# An antibody Fv against the MPN domain of Clos_1766

The target is the MPN domain of UPF0758 protein Clos_1766 from Alkaliphilus oremlandii.

Target (residues cited without a chain label): KIKGPDDVSNLLMEEMRYLNKEIFNILLLTTKHDIIAIENISVGSLNASIVHPREVFNRAIKRSSSAIILAHNHPSGDPNPSGEDINITKRLIEAGNIIGISVLDHIIIGDGVYFSMKEHKLI

Starting Fv (VH and VL, each numbered sequentially): VH: QVQLVQSGAEVKKPGSSVKVSCKASGYTFTFVQMSWVRQAPGQGLEYLGYILPETGETNYNDKFKGRVTITADKSTSTAYMELSSLRSEDTAVYYCARTEVPSNGEQKEVWGQGTMVTVSS VL: DVVMTQSPLSLPVTLGQPASISCRSSQSVADDFGRNQLYWFQQRPGQSPRRLIYKVSNRDSGVPDRFSGSGSGTDFTLKISRVEAEDVGVYYCMQDLKFPYTFGQGTKLEIK

Here is the predicted structure of the unmutated complex.
């Protein structure tokens, strides 16, 4: 059960902190925030064309998800978001509101540190 | 280390505008909300709005909608709050503040020293 | 808007004695994960506000352990176990769950 960004970090840090490429994953959640699955959406550069609402919500719908959490890593080790990270996230939130599957947060994994967009009030 | 330094006190006539600056140092400016809060003499705190400097996104308290404009200049790490159509009840100390909450680390809430804006005829 | 209501609004206290300030929100301030977005600020005379407590019960860095926060639902409390002269000022609760973010009216703590 996910109760906050620390839980996501604890789950994903060791798998994602050492990667030399950007990996974009989604955590698919029940209404009680239990994890249904963790699915990879892209490997390599993060951009709006690759991380598209169609791809993300196709996975979420197929798993009957109530909500999702976005997660990706920065190979540099610096978890601070780019403008593109923020824009992609807001677009996915918009789509999720229409589809009825909430995007609860976007977690960026660095080298032993993370950044939660929800905690920083970016979303 | 982290500091928010505001522009100096201002005396303004009703109907005019004021623009208060808030310069950030010792911190990464662009992806941290910059908030503006005011306090009329002898009164409590009142939230005006915020800007996210990275995207320029703003949100304004409806009480001030149409009169408040918040902007940011990333190259100088400076945020600005402009309040137009000033009235005597706008007399207050205006603060900028970082409202971020620590998640796993180190980001502290920091307030500017405040800027007294006096509106009198 | 979420209304934050503090009591008392004036709190005279003898040095060394405990103090307690209540804050009630007009609606839930819990986020999607059930974490209450409730904060306590101190404003000493002539100074900018300073956050003491974030998310109900967590002390900010440099805040003495005589300050503690608690609460659930819509009812929250700030306690000072032993009031010191430097604690004089106005205390505000605040929520940042729903915009506009709102403060309580303030509680003025004074030494008798």
């Amino acid at each position: 059960k996910i109760k906050g960004p620390d839980d996501v970090s604890n789950l994903l840090m060791e798998e994602m902190r050492y990667l030399n490429k950007e990996i974009f994953n989604i955590l698919l959640l029940t209404t009680k925030h239990d994890i249904i699955a963790i699915e990879n959406i892209s490997v390599g550069s993060l951009n709006a064309s690759i991380v598209h609402p169609r791809e993300v919500f196709n996975r979420a719908i197929k798993r009957s998800s109530s909500a999702i959490i976005l997660a990706h890593n920065h190979p540099s080790g610096d978890p601070n978001p780019s403008g593109e990270d923020i824009n992609i996230t807001k677009r996915l939130i918009e789509a999720g509101n229409i589809i009825g599957i909430s995007v609860l947060d976007h977690i960026i994994i660095g080298d032993g540190v993370y950044f939660s967009m929800k905690e920083h009030k970016l979303i | 280390q982290v500091q928010l330094v505001q522009s100096g006190a201002e005396v303004k006539k009703p109907g005019s505008s004021v623009k208060v600056s808030c310069k950030a140092s010792g911190y990464t400016f662009t992806f941290v909300q910059m908030s503006w809060v005011r306090q009329a003499p002898g009164q409590g705190l009142e939230y005006l709005g915020y800007i996210l400097p990275e995207t320029g996104e703003t949100n304004y308290n409806d009480k001030f909608k149409g009169r408040v404009t918040i902007t940011a200049d990333k190259s100088t790490s400076t945020a600005y709050m402009e309040l137009s159509s000033l009235r005597s009840e706008d007399t207050a100390v205006y603060y900028c503040a970082r409202t971020e909450v620590p998640s796993n680390g180190e980001q502290k809430e920091v307030w500017g020293q405040g800027t007294m804006v006096t509106v009198s005829s | 808007d979420v209304v934050m209501t503090q009591s008392p609004l004036s709190l005279p206290v003898t040095l060394g004695q405990p103090a307690s300030i209540s804050c009630r929100s007009s609606q839930s301030v819990a986020d999607d994960f059930g974490r209450n977005q409730l904060y306590w600020f101190q404003q000493r005379p002539g100074q900018s506000p300073r956050r003491l407590i974030y998310k109900v019960s967590n002390r900010d860095s440099g805040v003495p352990d005589r300050f503690s926060g608690s609460g659930s639902g819509t009812d929250f409390t700030l306690k000072i176990s032993r009031v010191e002269a430097e604690d004089v000022g106005v205390y505000y609760c605040m929520q940042d769950l729903k915009f506009p973010y709102t403060f309580g009216q303030g509680t003025k703590l004074e030494i008798k």

All structures and outcomes here are computed predictions, and none has been measured in a laboratory.

1. Threonine in place of VL Phe33 is predicted to be severely damaging, so the starting design remains the baseline. The phenyl ring lies against target Ile2, Lys3, Gly4, His33, Ile69 and Leu104, whereas the mutant cannot be placed reliably on the target. A small, polar side chain probably cannot cover this largely hydrophobic patch.

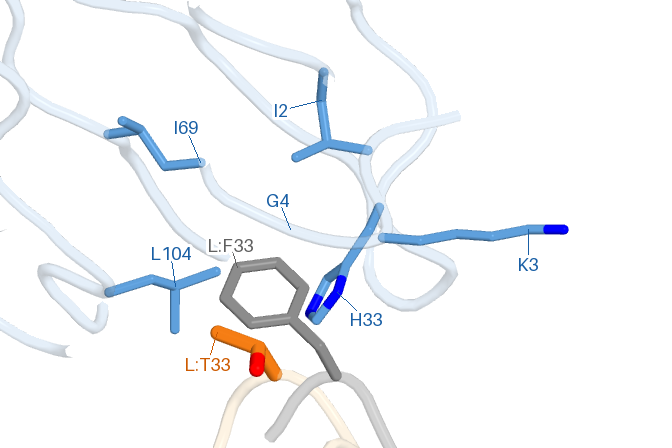
Threonine (orange) replaces VL Phe33 (gray) beside target Ile2, His33, Ile69 and Leu104 (blue). Only one of the repeated predictions is pictured each time, with dashes for its possible hydrogen bonds; the text counts only contacts that most of the models share.

2. Glutamine in place of VH Phe31, with tyrosine in place of VH Glu100, is predicted to be tolerated, leaving the baseline unchanged. The phenylalanine rests on Asn80, Pro81 and Phe115. Glutamine keeps Phe115 and hydrogen-bonds to Asn80, perhaps offsetting the lost packing. Tyrosine exchanges the glutamate's His120 contact for a graze of Glu119.

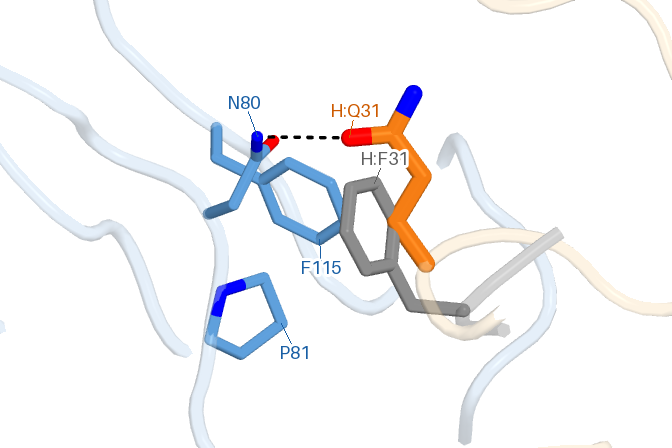
Glutamine replaces VH Phe31 near target Asn80, Pro81 and Phe115.

3. The calculation is indifferent to histidine in place of VH Glu54, and the baseline stands. Both side chains meet Ile86, and histidine also reaches Gly83. The negative charge therefore seems dispensable.

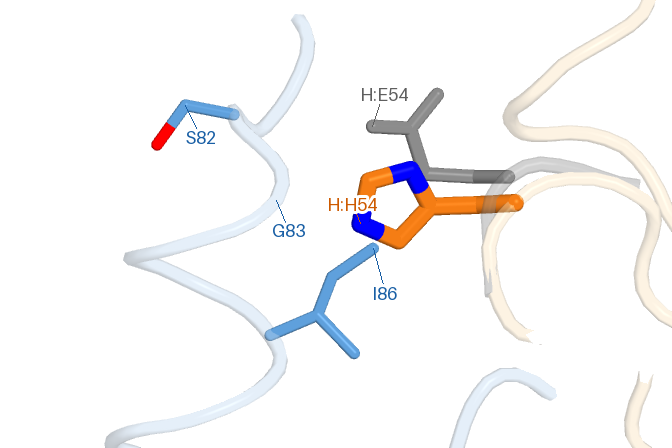
Histidine replaces VH Glu54 near target Ser82, Gly83 and Ile86.

4. Aspartate in place of VH Glu54, threonine in place of VH Glu100 and tyrosine in place of VL Asn36 are predicted to be neutral together and are not kept. The shorter aspartate only brushes Ile86, threonine loses His120, and VL position 36 has no lasting contact either way. Neither glutamate appears essential.

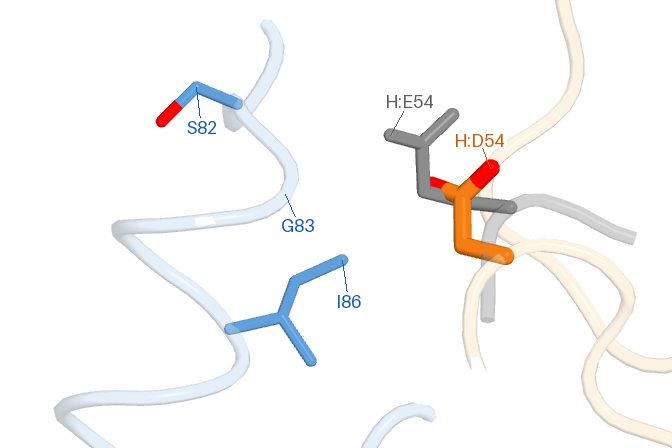
Aspartate replaces VH Glu54 near target Ser82, Gly83 and Ile86.

5. Alanine in place of VH Phe29 is strongly favored by the calculation and enters the baseline. Neither residue steadily contacts the target, so the effect appears indirect. VH Phe31 gains Leu122, while VH Val101 gains Glu119 and a backbone hydrogen bond to His120, although VL Asp96 loses its packing against Lys121. Removing the bulky ring may let the VH loops settle differently.

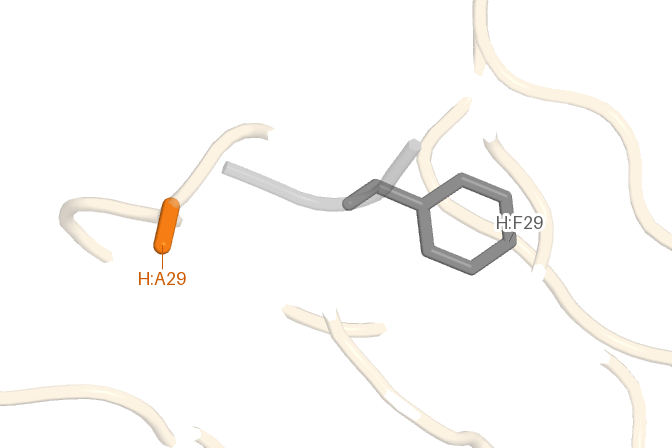
Alanine replaces VH Phe29, with the old binder laid onto the new pose.

6. Methionine in place of VH Gln33 and glycine in place of VH Ser103 are predicted to be advantageous, and both carry forward. VH position 33 skims Lys121 before and after. Serine lies against Val113 and Tyr114 and hydrogen-bonds to the latter's backbone, whereas glycine makes a backbone-to-backbone bond with Tyr114. Its flexibility may suit pairing with this target strand, though neither mutation is tested alone.

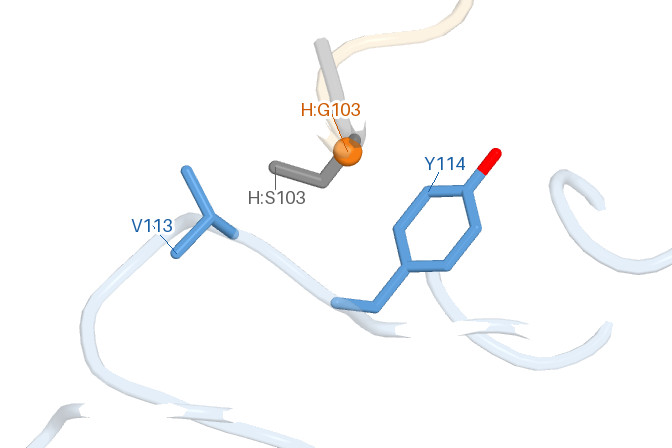
Glycine replaces VH Ser103 near target Val113 and Tyr114.

7. Leucine in place of VH Pro102, with arginine in place of VH Gly105, is disfavored by the calculation, and the baseline holds. Leucine loses proline's faint Val113 contact, and arginine grazes Val113 where glycine grazed Asp6 and Tyr114. Between them, VH Gly103 loses its backbone bond to Tyr114, a plausible cost despite new contacts from VH Asn104.

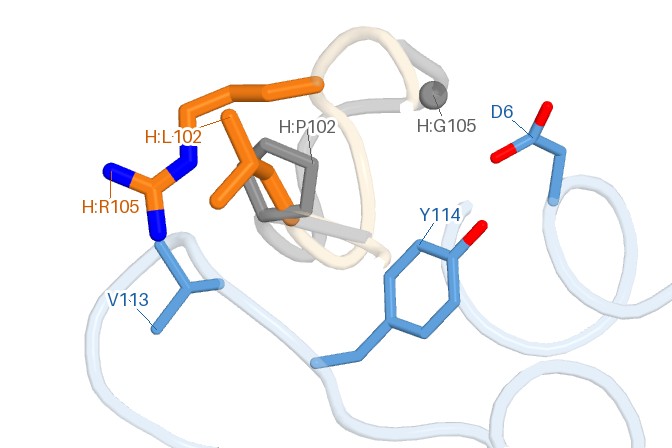
Leucine and arginine replace VH Pro102 and Gly105 near target Asp6, Val113 and Tyr114.

8. This round puts tyrosine in place of VH Glu57 and tryptophan in place of both VH Val101 and VH Gly103. The set is predicted to be damaging and is dropped. The tryptophans find packing partners, including His120 and Phe115, but the backbone bonds to His120 and Tyr114 disappear, as does the glutamate's salt bridge to Lys90. Added bulk apparently fails to repay these polar losses.

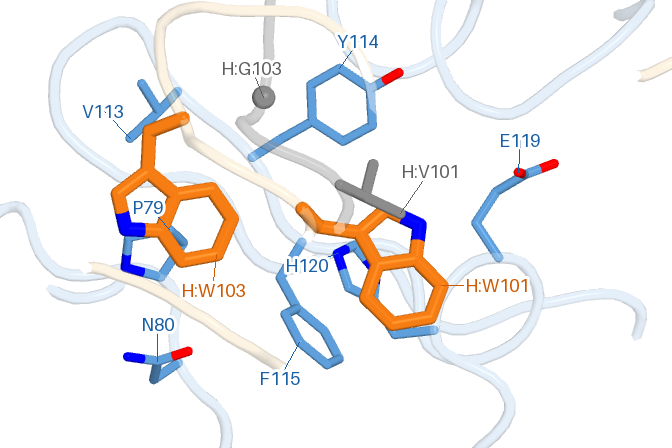
Tryptophans replace VH Val101 and Gly103 near target Tyr114, Phe115 and His120, with the old binder laid onto the new pose.

9. Proline in place of VH Val32, valine in place of VH Thr55 and aspartate in place of VH Glu57 are slightly favored by the calculation and join the baseline. VH position 32 still has no steady contact. Valine settles against Leu122, which threonine only skimmed, while aspartate reduces the Lys90 salt bridge to a glancing contact in this model. The hydrophobic match may help, but its contribution is not isolated.

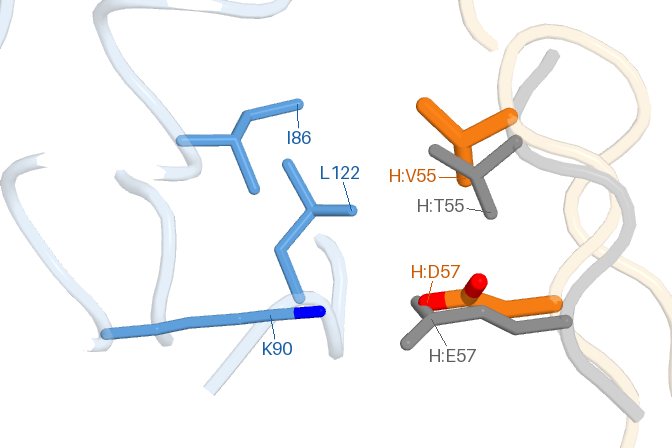
Valine and aspartate replace VH Thr55 and Glu57 near target Ile86, Lys90 and Leu122.

10. Tyrosine in place of VH Leu52, threonine in place of VH Val55 and valine in place of VH Pro102 are predicted to be very damaging and are discarded. Tyrosine keeps Leu122 but trades Lys121 packing for a hydrogen bond to the His120 backbone. Threonine moves from Leu122 to Ile86, and the new valine has no stable partner. VH Val101 and VH Gly103 both lose their backbone bonds, which may explain the penalty.

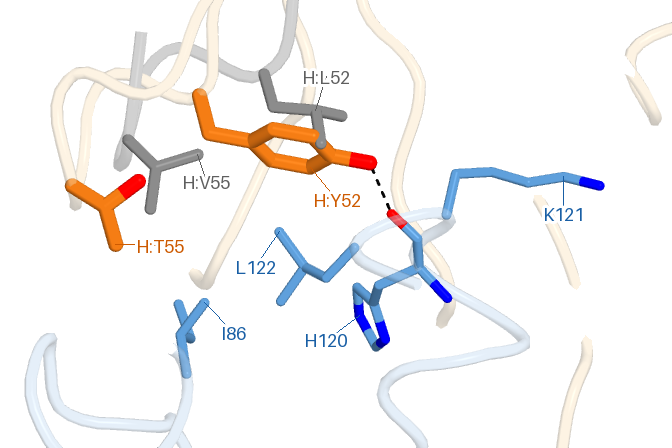
Tyrosine and threonine replace VH Leu52 and Val55 near target Ile86, His120, Lys121 and Leu122.

11. With leucine in place of VH Phe31, serine in place of VL Asp32 and aspartate in place of VL Arg35, the design is strongly disfavored by the calculation and set aside. The pose shifts, and leucine retains none of the ring's contacts with Asn80, Pro81, Phe115, His120 and Leu122. Serine leaves Leu104, and aspartate loses arginine's light contacts with Pro5 and Glu119. Lost packing and repulsion from Glu119 could both contribute.

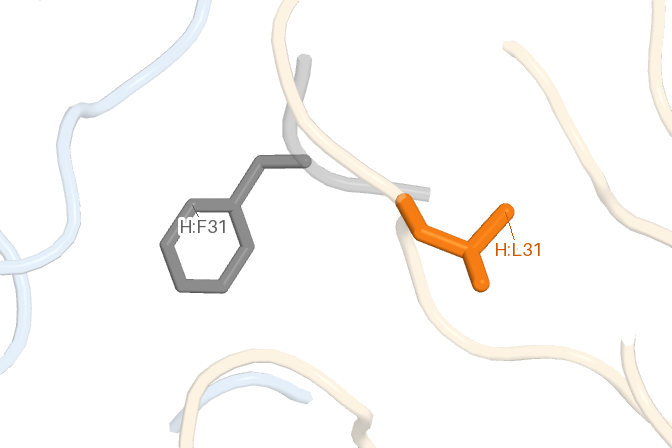
Leucine replaces VH Phe31, with the old binder laid onto the new pose.

12. Leucine in place of VH Pro102, now alone, is predicted to be slightly advantageous and is kept. A marginal contact moves from Val113 to Tyr114, and VH Val101 regains the Glu119 packing lost in round 9. A small loop adjustment seems likelier than direct gripping by leucine.

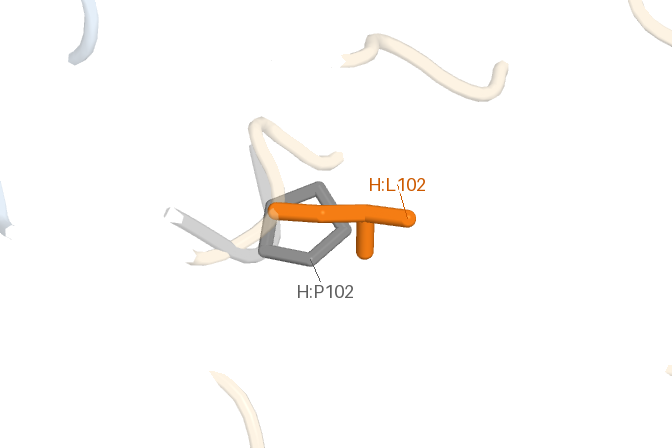
Leucine replaces VH Pro102.

13. Proline in place of VH Leu102, glycine in place of VH Asn104 and arginine in place of VH Gly105 are heavily disfavored by the calculation, so the baseline stays. These positions touch the target lightly at most, before and after, and VH Val101 loses its His120 packing. The contacts hardly explain so large an effect, though arginine at VH position 105 is shared with round 7.

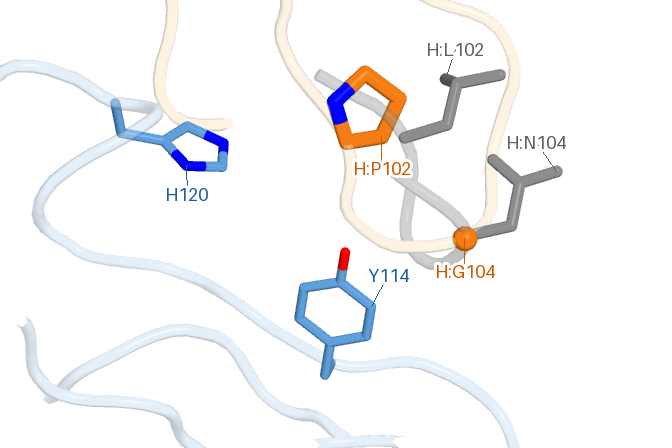
Proline and glycine replace VH Leu102 and Asn104 near target Tyr114 and His120.

14. Phenylalanine in place of VH Asp57, asparagine in place of VH Val101 and glutamate in place of VL Tyr101 are predicted to be highly damaging and are not adopted. Phenylalanine meets Leu122 but forfeits the Lys90 salt bridge that aspartate makes in the current baseline. Asparagine switches the backbone bond from His120 to Tyr114, while VL position 101 still just brushes Lys121. The pose shifts and VH Phe31 loses Pro81, Phe115 and Leu122, probably a substantial cost.

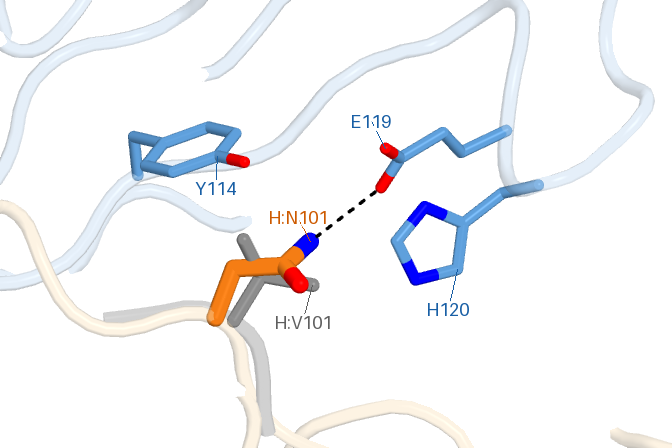
Asparagine replaces VH Val101 near target Tyr114, Glu119 and His120, with the old binder laid onto the new pose.

The best design is that of round 12, strongly favored over the start and modelled with a confident interface. It carries VH Ala29, Pro32, Met33, Val55, Asp57, Leu102 and Gly103.

Final Fv: VH: QVQLVQSGAEVKKPGSSVKVSCKASGYTATFPMMSWVRQAPGQGLEYLGYILPEVGDTNYNDKFKGRVTITADKSTSTAYMELSSLRSEDTAVYYCARTEVLGNGEQKEVWGQGTMVTVSS VL: DVVMTQSPLSLPVTLGQPASISCRSSQSVADDFGRNQLYWFQQRPGQSPRRLIYKVSNRDSGVPDRFSGSGSGTDFTLKISRVEAEDVGVYYCMQDLKFPYTFGQGTKLEIK

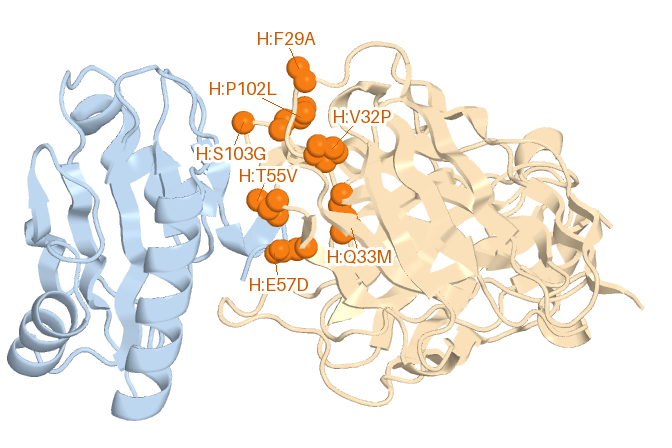
The final complex shows the target in pale blue, the binder in pale orange and the changed side chains as orange spheres.

The predictions favor two aromatic anchors: VL Phe33 against Ile2, Ile69 and Leu104, and VH Phe31 against Pro81, Phe115, His120 and Leu122, although glutamine is tolerated at the VH site in an early pair. Aliphatic VH Leu52 and Val55 cover target Leu122. Compact VH Val101 and Gly103 offer backbone bonds to target His120 and Tyr114, and a small residue at VH position 29 appears to help indirectly.

Complementary charges complete the modelled interface: VH Asp57 faces Lys90, VL Asp32 faces Lys118, VL Asp96 faces Lys121, and VL Arg35 and Lys55 face target Glu119.

The predictions argue most directly against a small polar residue at VL position 33. On the weaker evidence of combined mutations, they also discourage aromatics at VH position 57, arginine at VH position 105, charge reversal at VL position 35, and loop changes that break the backbone bonds to the target.